Student: The target is a thioredoxin-like fold domain-containing protein from Erysipelotrichaceae.

Target sequence: MKKLLTIITCMLLVVSACSSNKDYERDTTQGKITEITFEQLSDHSFAKGDAMVVLSQTTCSHCKIYKEDTIVPYLLEHNLTVYELNFTNEPDPAASWEKVSKMLEEGLEGTPTTLIVNGGKVKEVIVGEQSLEDFDDIVVEYQLDKKK

Starting minibinder: QPSARELKRMKRQAYATYRMMRKALRKALKNTENEEIKRRIRLELIILKAYYEMLKAMLDALIRRAKRREQ

Folding the sequences together gives this model.
Amino acid sequence: MKKLLTIITCMLLVVSACSSNKDYERDTTQGKITEITFEQLSDHSFAKGDAMVVLSQTTCSHCKIYKEDTIVPYLLEHNLTVYELNFTNEPDPAASWEKVSKMLEEGLEGTPTTLIVNGGKVKEVIVGEQSLEDFDDIVVEYQLDKKK
Amino acid sequence: QPSARELKRMKRQAYATYRMMRKALRKALKNTENEEIKRRIRLELIILKAYYEMLKAMLDALIRRAKRREQ
Repeated sequence: MKKLLTIITCMLLVVSACSSNKDYERDTTQGKITEITFEQLSDHSFAKGDAMVVLSQTTCSHCKIYKEDTIVPYLLEHNLTVYELNFTNEPDPAASWEKVSKMLEEGLEGTPTTLIVNGGKVKEVIVGEQSLEDFDDIVVEYQLDKKK
Repeated sequence: QPSARELKRMKRQAYATYRMMRKALRKALKNTENEEIKRRIRLELIILKAYYEMLKAMLDALIRRAKRREQ
């Protein structure tokens, strides 16, 4: 009991001690959504540097809400590519789900889930749909709309 | 001192940590047949959830405060 509280507190204190990264030139031209397969995710061929991958399923109503209410409107004024892995479109959806779940320390709880990846490294796993404000905080943290 | 953006990142990390601990406790609960140990694990899950909800509420308040500073 006391050990659990100490562990949670220590982990949060470590995160709060991280330096912030701000002030970069943002590209306000229109971005896009690009569908990728698990094969492309696993061979790291789809992007260079930090990349955002949204995990989805066709019948997932929260995935549709996330895309229509947050991602699409956001991309009108922010030049980044949001990569989408829709498990429904995989040759074997259950197998691809299991493989992605094994890539994640905590496993895959559901969709939508936003990943920040760089090559073979998963840098962050963000569960559930995000508001426009929270989505922008993620984009800024990883500078995903930086002018090239 | 931390920005609203930094506090929101801490909130995401708090949830990720809560999820990880909850998963470990649920696995332990599934893997034990002893009813007394099960009862203790169920209590730990309740306490974990309560602590997380308190921490979330504190972070939400700090975020609101930070947003006011940044206006």

Tutor: Every structure and binding effect we discuss is computed rather than measured.

Student: Is editing the binder with p.Arg5His, p.Met21Ile and p.Lys23Gln favourable or unfavourable? The starting design has no reliable placement, so the old contacts are unknown.

Tutor: Unfavourable, by prediction. This design also lacks a reliable placement, so contacts cannot explain the result. The starting design remains the current lead.

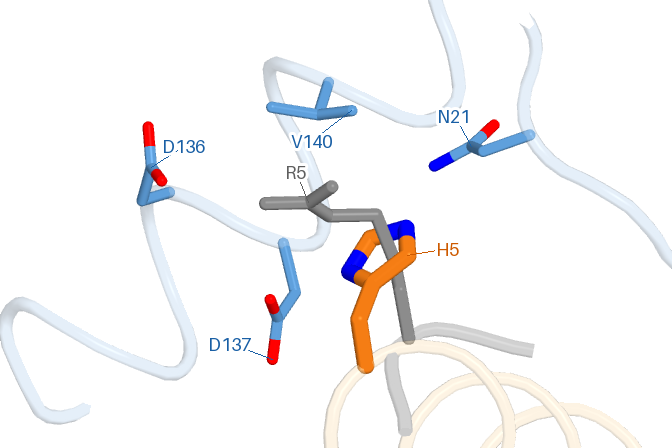
The p.Arg5His edit near target Asn21, Asp136, Asp137 and Val140, with the old side chain gray, the new one orange and target residues blue. Throughout, dashed lines are the polar contacts of just the one model drawn; the discussion ignores those that don't recur across predictions.

Student: Do p.Glu6Val and p.Lys8Glu, both in the first helix, improve binding over the current lead?

Tutor: No, predicted binding declines. One edit removes a charge and the other reverses one, but neither design docks convincingly enough to show why.

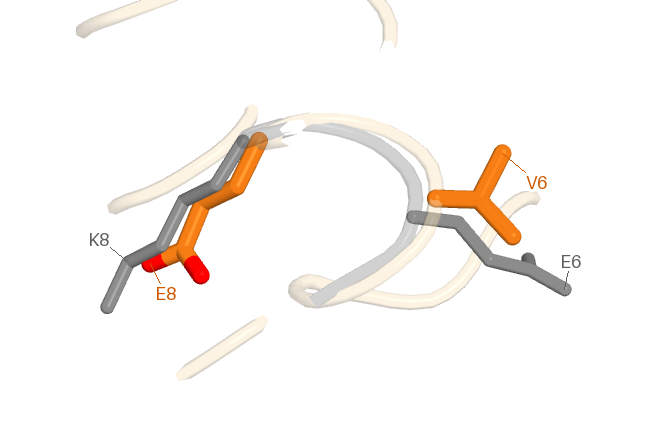
The p.Lys8Glu and p.Glu6Val edits, with the old binder overlaid on the new pose and no target residue close enough to draw.

Student: Does the binder attach better after p.Met10Phe in the first helix and p.Tyr51Glu in the second?

Tutor: Yes, it is predicted to attach better, and becomes the current lead. A credible pose emerges: Phe10 rests against target Met11 and Leu12, while Glu51 grazes target Lys3, Leu4 and Leu5. Hydrophobic packing may help, though neither edit is tested alone.

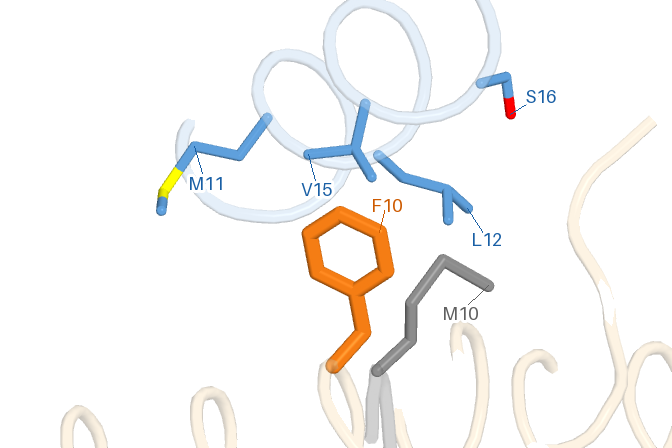
The p.Met10Phe edit beside target Met11, Leu12, Val15 and Ser16.

Student: Do p.Glu6Ile, p.Leu59Phe and p.Lys67Glu improve or spoil binding? Glu6 lies against target Ser19, Leu59 has no lasting contact, and Lys67 forms a salt bridge with target Glu133.

Tutor: They are predicted to spoil it badly, leaving no dependable pose. Glu67 could repel the acid that lysine attracts, though the other edits may contribute.

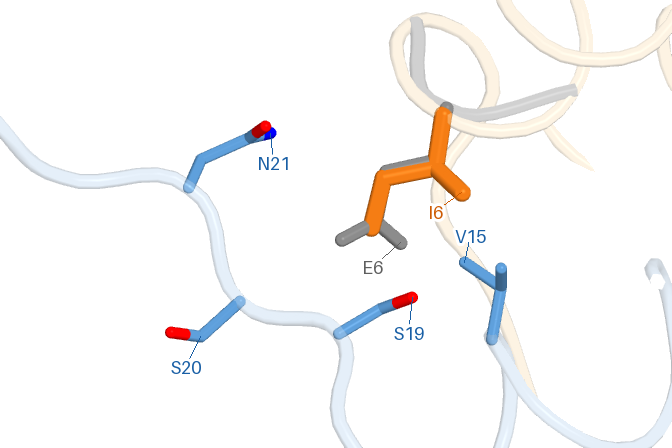
The p.Glu6Ile edit, overlaid on the earlier pose, near target Val15, Ser19, Ser20 and Asn21.

Student: Does p.Tyr18Trp compromise recognition? Tyr18, in the first helix, only brushes target Leu4.

Tutor: Yes, predicted recognition suffers, and the placement becomes uncertain. The larger ring may fit poorly, but so faint a contact explains little.

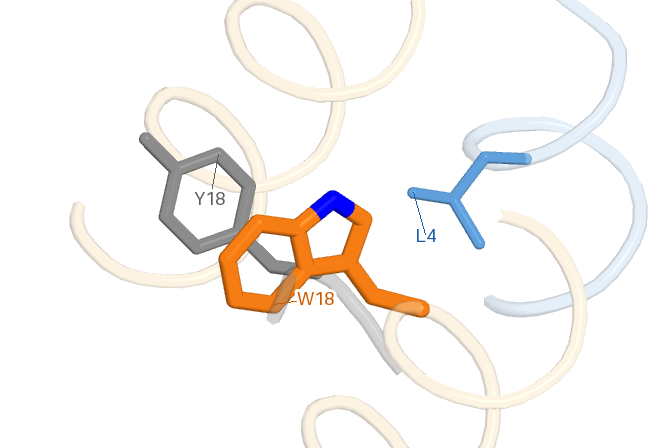
The p.Tyr18Trp edit beside target Leu4.

Student: Can I order p.Gln1Ala, p.Arg5Tyr, p.Phe10Tyr and p.Glu51Tyr without losing binding? Gln1 has no stable contact, Arg5 pairs with target Asp137 and touches Val140, and Phe10 and Glu51 sit as you described.

Tutor: No, predicted binding drops sharply, with no trustworthy pose. Losing Arg5's charge or putting a hydroxyl against hydrophobic target residues could each be costly.

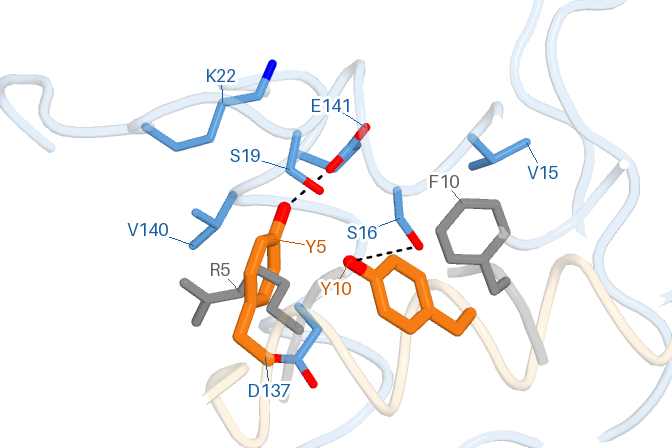
The p.Arg5Tyr and p.Phe10Tyr edits with target Val15, Ser16, Ser19, Lys22, Asp137, Val140 and Glu141.

Student: Is p.Pro2Tyr favourable? Pro2, in the binder's opening loop, skims target Ser16.

Tutor: It looks neutral in the prediction. Tyr2 reaches target Val15, apparently to little benefit, and the current lead stays.

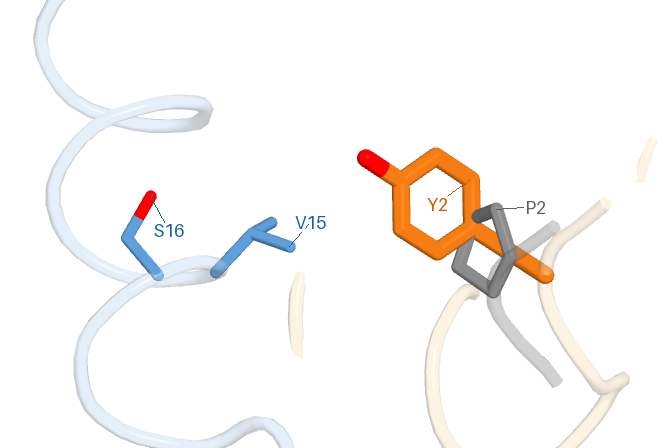
The p.Pro2Tyr edit near target Val15 and Ser16.

Student: Do p.Phe10Met, p.Met20Lys and p.Lys49Leu improve on the current lead? Phe10 touches target Met11 and Leu12, Met20 touches target Glu105 and Glu106, and Lys49 has no regular partner.

Tutor: Yes, predicted binding improves, and all are carried forward. Met10 meets target Leu12 and Val15, and Leu49 stays clear. Lys20 keeps its neighbours and adds a salt bridge to target Glu105. A positive charge plausibly suits that acidic loop, although its effect isn't isolated.

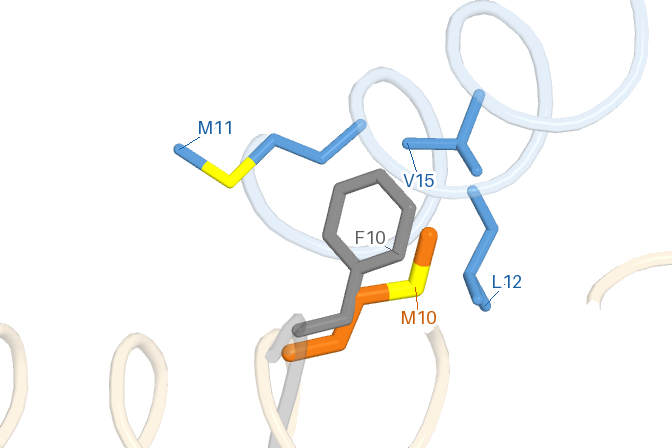
The p.Phe10Met edit beside target Met11, Leu12 and Val15.

Student: Does it attach better after p.Met10Ile, p.Lys20His, p.Lys23Gln and p.Glu51Tyr? Besides those Met10 and Lys20 contacts, Lys23 leans on target Glu106 and Glu51 grazes target Lys2 and Leu4.

Tutor: No, it is predicted to attach far less well. Ile10 and Gln23 keep the same partners, Tyr51 meets target Leu5, His20 hydrogen-bonds to target Glu106, and binder Arg19 bonds to the target's Gly107 backbone. But the bridge to target Glu105 is gone, and reduced positive charge there may outweigh those additions.

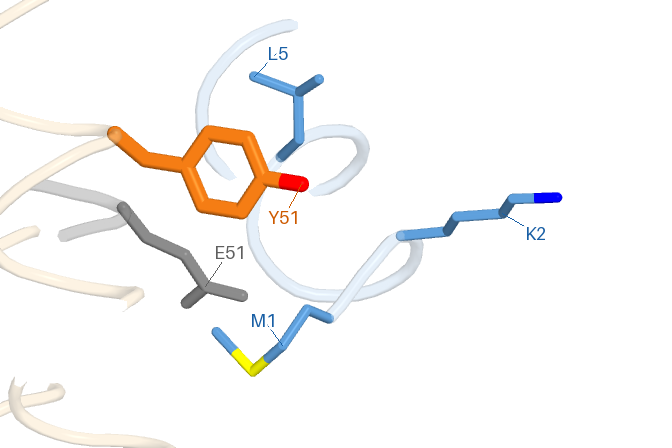
The p.Glu51Tyr edit near target Met1, Lys2 and Leu5.

Student: Do p.Arg12Lys and p.Arg22Met help or harm? Arg12 bridges target Glu124 and Glu141 and touches Ile126, while Arg22 pairs with target Glu109.

Tutor: They do great harm to predicted binding, and no clear pose remains. Methionine cannot form a salt bridge, and lysine may span neighbouring acids less well than arginine. Either could matter.

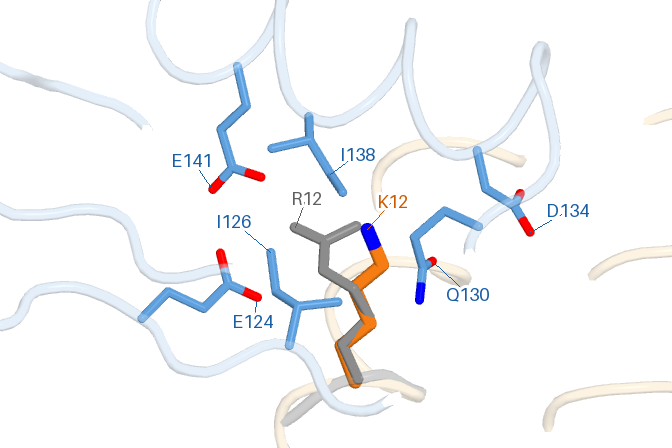
The p.Arg12Lys edit, overlaid on the earlier pose, with target Glu124, Ile126, Gln130, Asp134, Ile138 and Glu141.

Student: Does p.Lys23Arg compromise recognition? Lys23 rests against target Glu106.

Tutor: No, predicted recognition improves, giving a new current lead. Arg23 touches target Glu106 and Gly107 and hydrogen-bonds to the Glu105 backbone. Its broad guanidinium group probably offers better-placed donors while keeping the charge.

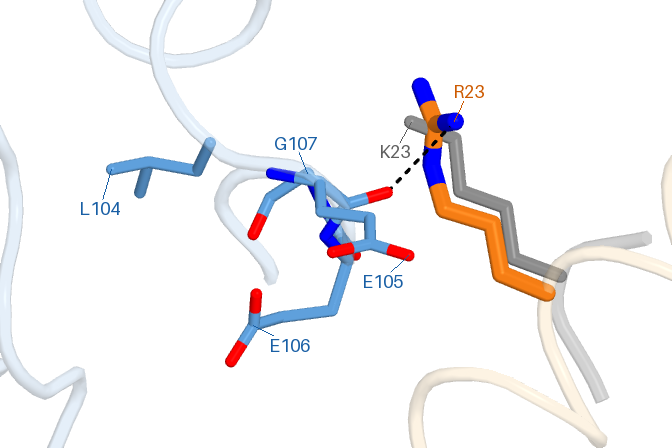
The p.Lys23Arg edit beside target Leu104, Glu105, Glu106 and Gly107.

Student: Can I safely order p.Glu6Met, p.Arg19Gln, p.Leu59Val and p.Lys67Val? Glu6 touches target Val15, Leu59 brushes target Leu12, and Lys67 pairs with target Glu133. Arg19 bridges target Glu106, contacts Val127 and bonds to the Val125 backbone.

Tutor: No, binding is expected to fall steeply, and the pose becomes unreliable. Removing the charges of Arg19 and Lys67 is a likely cause, but the edits cannot be separated.

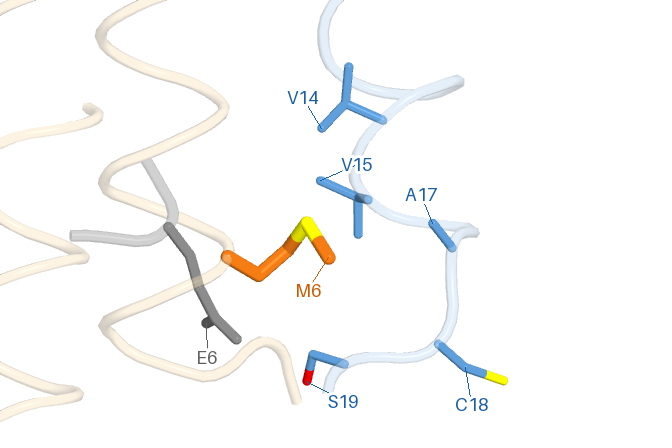
The p.Glu6Met edit near target Val14, Val15, Ala17, Cys18 and Ser19.

Student: Are p.Lys8Arg and p.Arg26Leu favourable or unfavourable? Lys8 bridges target Glu133, Asp134 and Asp137, while Arg26 has no settled contact.

Tutor: Neither; they look neutral computationally and are not kept. Arg8 bridges target Glu133 and Asp137, and Leu26 stays free. Binder Arg19 swaps target Glu106 for Glu109, among other rearrangements. Either basic residue seems acceptable at position 8.

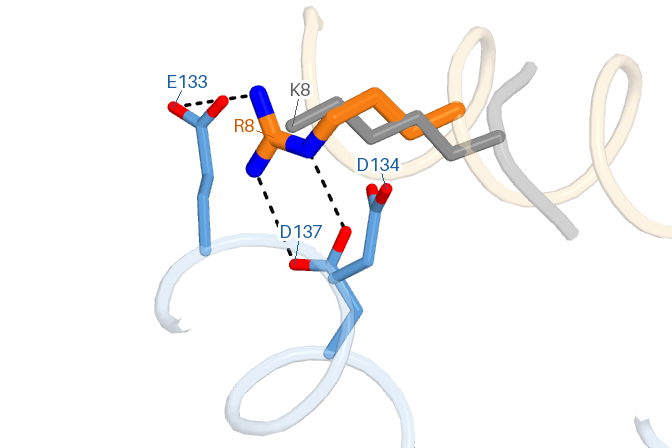
The p.Lys8Arg edit facing target Glu133, Asp134 and Asp137.

Student: Do p.Arg5Ala and p.Leu55Lys improve on the current lead? Arg5 bridges target Asp136 and Asp137 and touches Val140, while Leu55 nestles against target Ile8.

Tutor: No, predicted binding declines greatly. Neither replacement holds a contact, and the binder shifts. Alanine offers the acids no charge, and lysine probably suits the hydrophobic helix poorly.

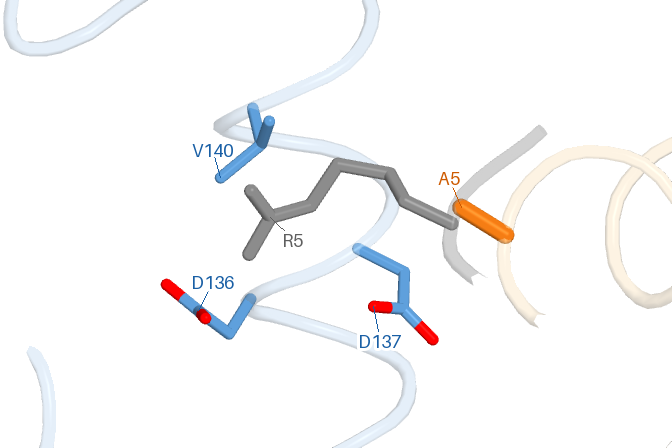
The p.Arg5Ala edit near target Asp136, Asp137 and Val140.

Student: Does it attach better after p.Pro2Tyr, p.Gln13Phe, p.Ala14Leu and p.Arg23His? Pro2 skims target Ser16, Gln13 target Met11, and Ala14 target Leu4 and Ile8. Arg23 holds the target's Glu105–Gly107 loop.

Tutor: Yes, it is predicted to attach better, and becomes the current lead. Tyr2 meets target Val15, Phe13 meets target Cys10, and Leu14 has no consistent partner. His23 also hydrogen-bonds to the target backbone, now at Glu106. Added hydrophobic packing may help, although p.Pro2Tyr alone looks neutral.

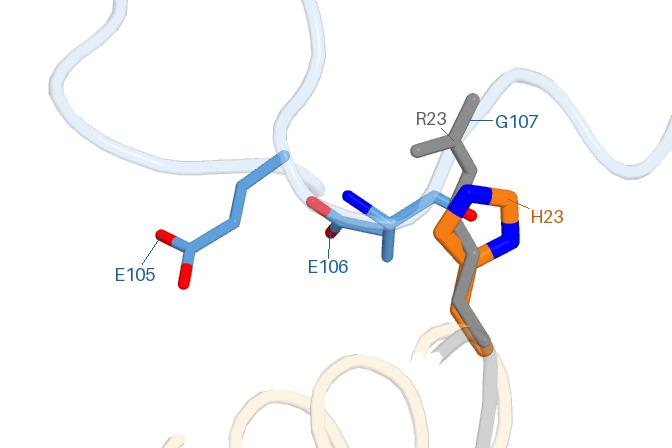
The p.Arg23His edit beside target Glu105, Glu106 and Gly107.

Student: Do p.Tyr15Asp and p.Arg68Ala improve or spoil binding? Tyr15 just reaches target Val127, and Arg68 has no persistent contact.

Tutor: They are predicted to improve it, and both are kept. Neither new residue holds the target, while binder Arg5 and Arg12 lose packing against target Val140 and Ile138, respectively. The contacts don't explain this gain.

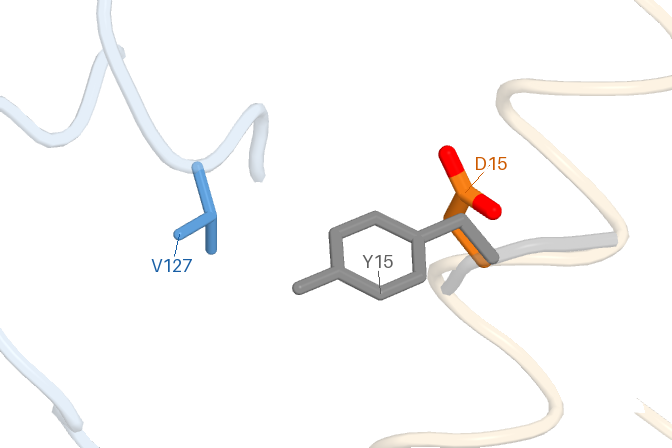
The p.Tyr15Asp edit near target Val127.

Student: Which design is best overall?

Tutor: That last one, predicted to bind far better than the start, with a confidently modelled interface.

Final sequence: QYSARELKRMKRFLDATYRKMRHALRKALKNTENEEIKRRIRLELIILLAEYEMLKAMLDALIRRAKAREQ

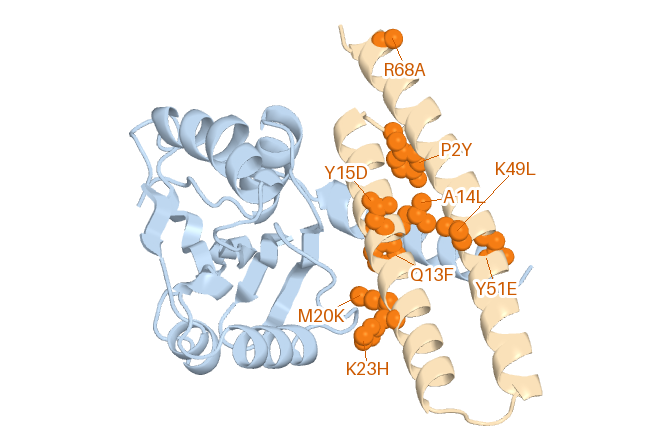
The final complex, with the target pale blue, the binder pale orange and side chains that differ from the start as orange spheres.

Student: What does this target want from a binder?

Tutor: The predictions favour basic side chains facing its acids. Binder Arg5, Lys8 and Lys67 serve the target helix carrying Glu133, Asp134 and Asp137, while Arg9 and Arg12 bridge target Glu124 and Glu141. Binder Arg19, Lys20 and Arg22 pair with target Glu106, Glu105 and Glu109, respectively, and position 23 suits a donor that reaches the backbone, such as arginine or histidine.

They also favour hydrophobic side chains at binder positions 10, 13, 14, 21, 55 and 59, against the target's helix from Leu4 to Val15, with binder Glu44 pairing with target Lys3.

They argue against tryptophan at binder position 18 and, less certainly because those edits come in groups, against removing the bridging charges, placing lysine at 55 or restoring tyrosine at 51.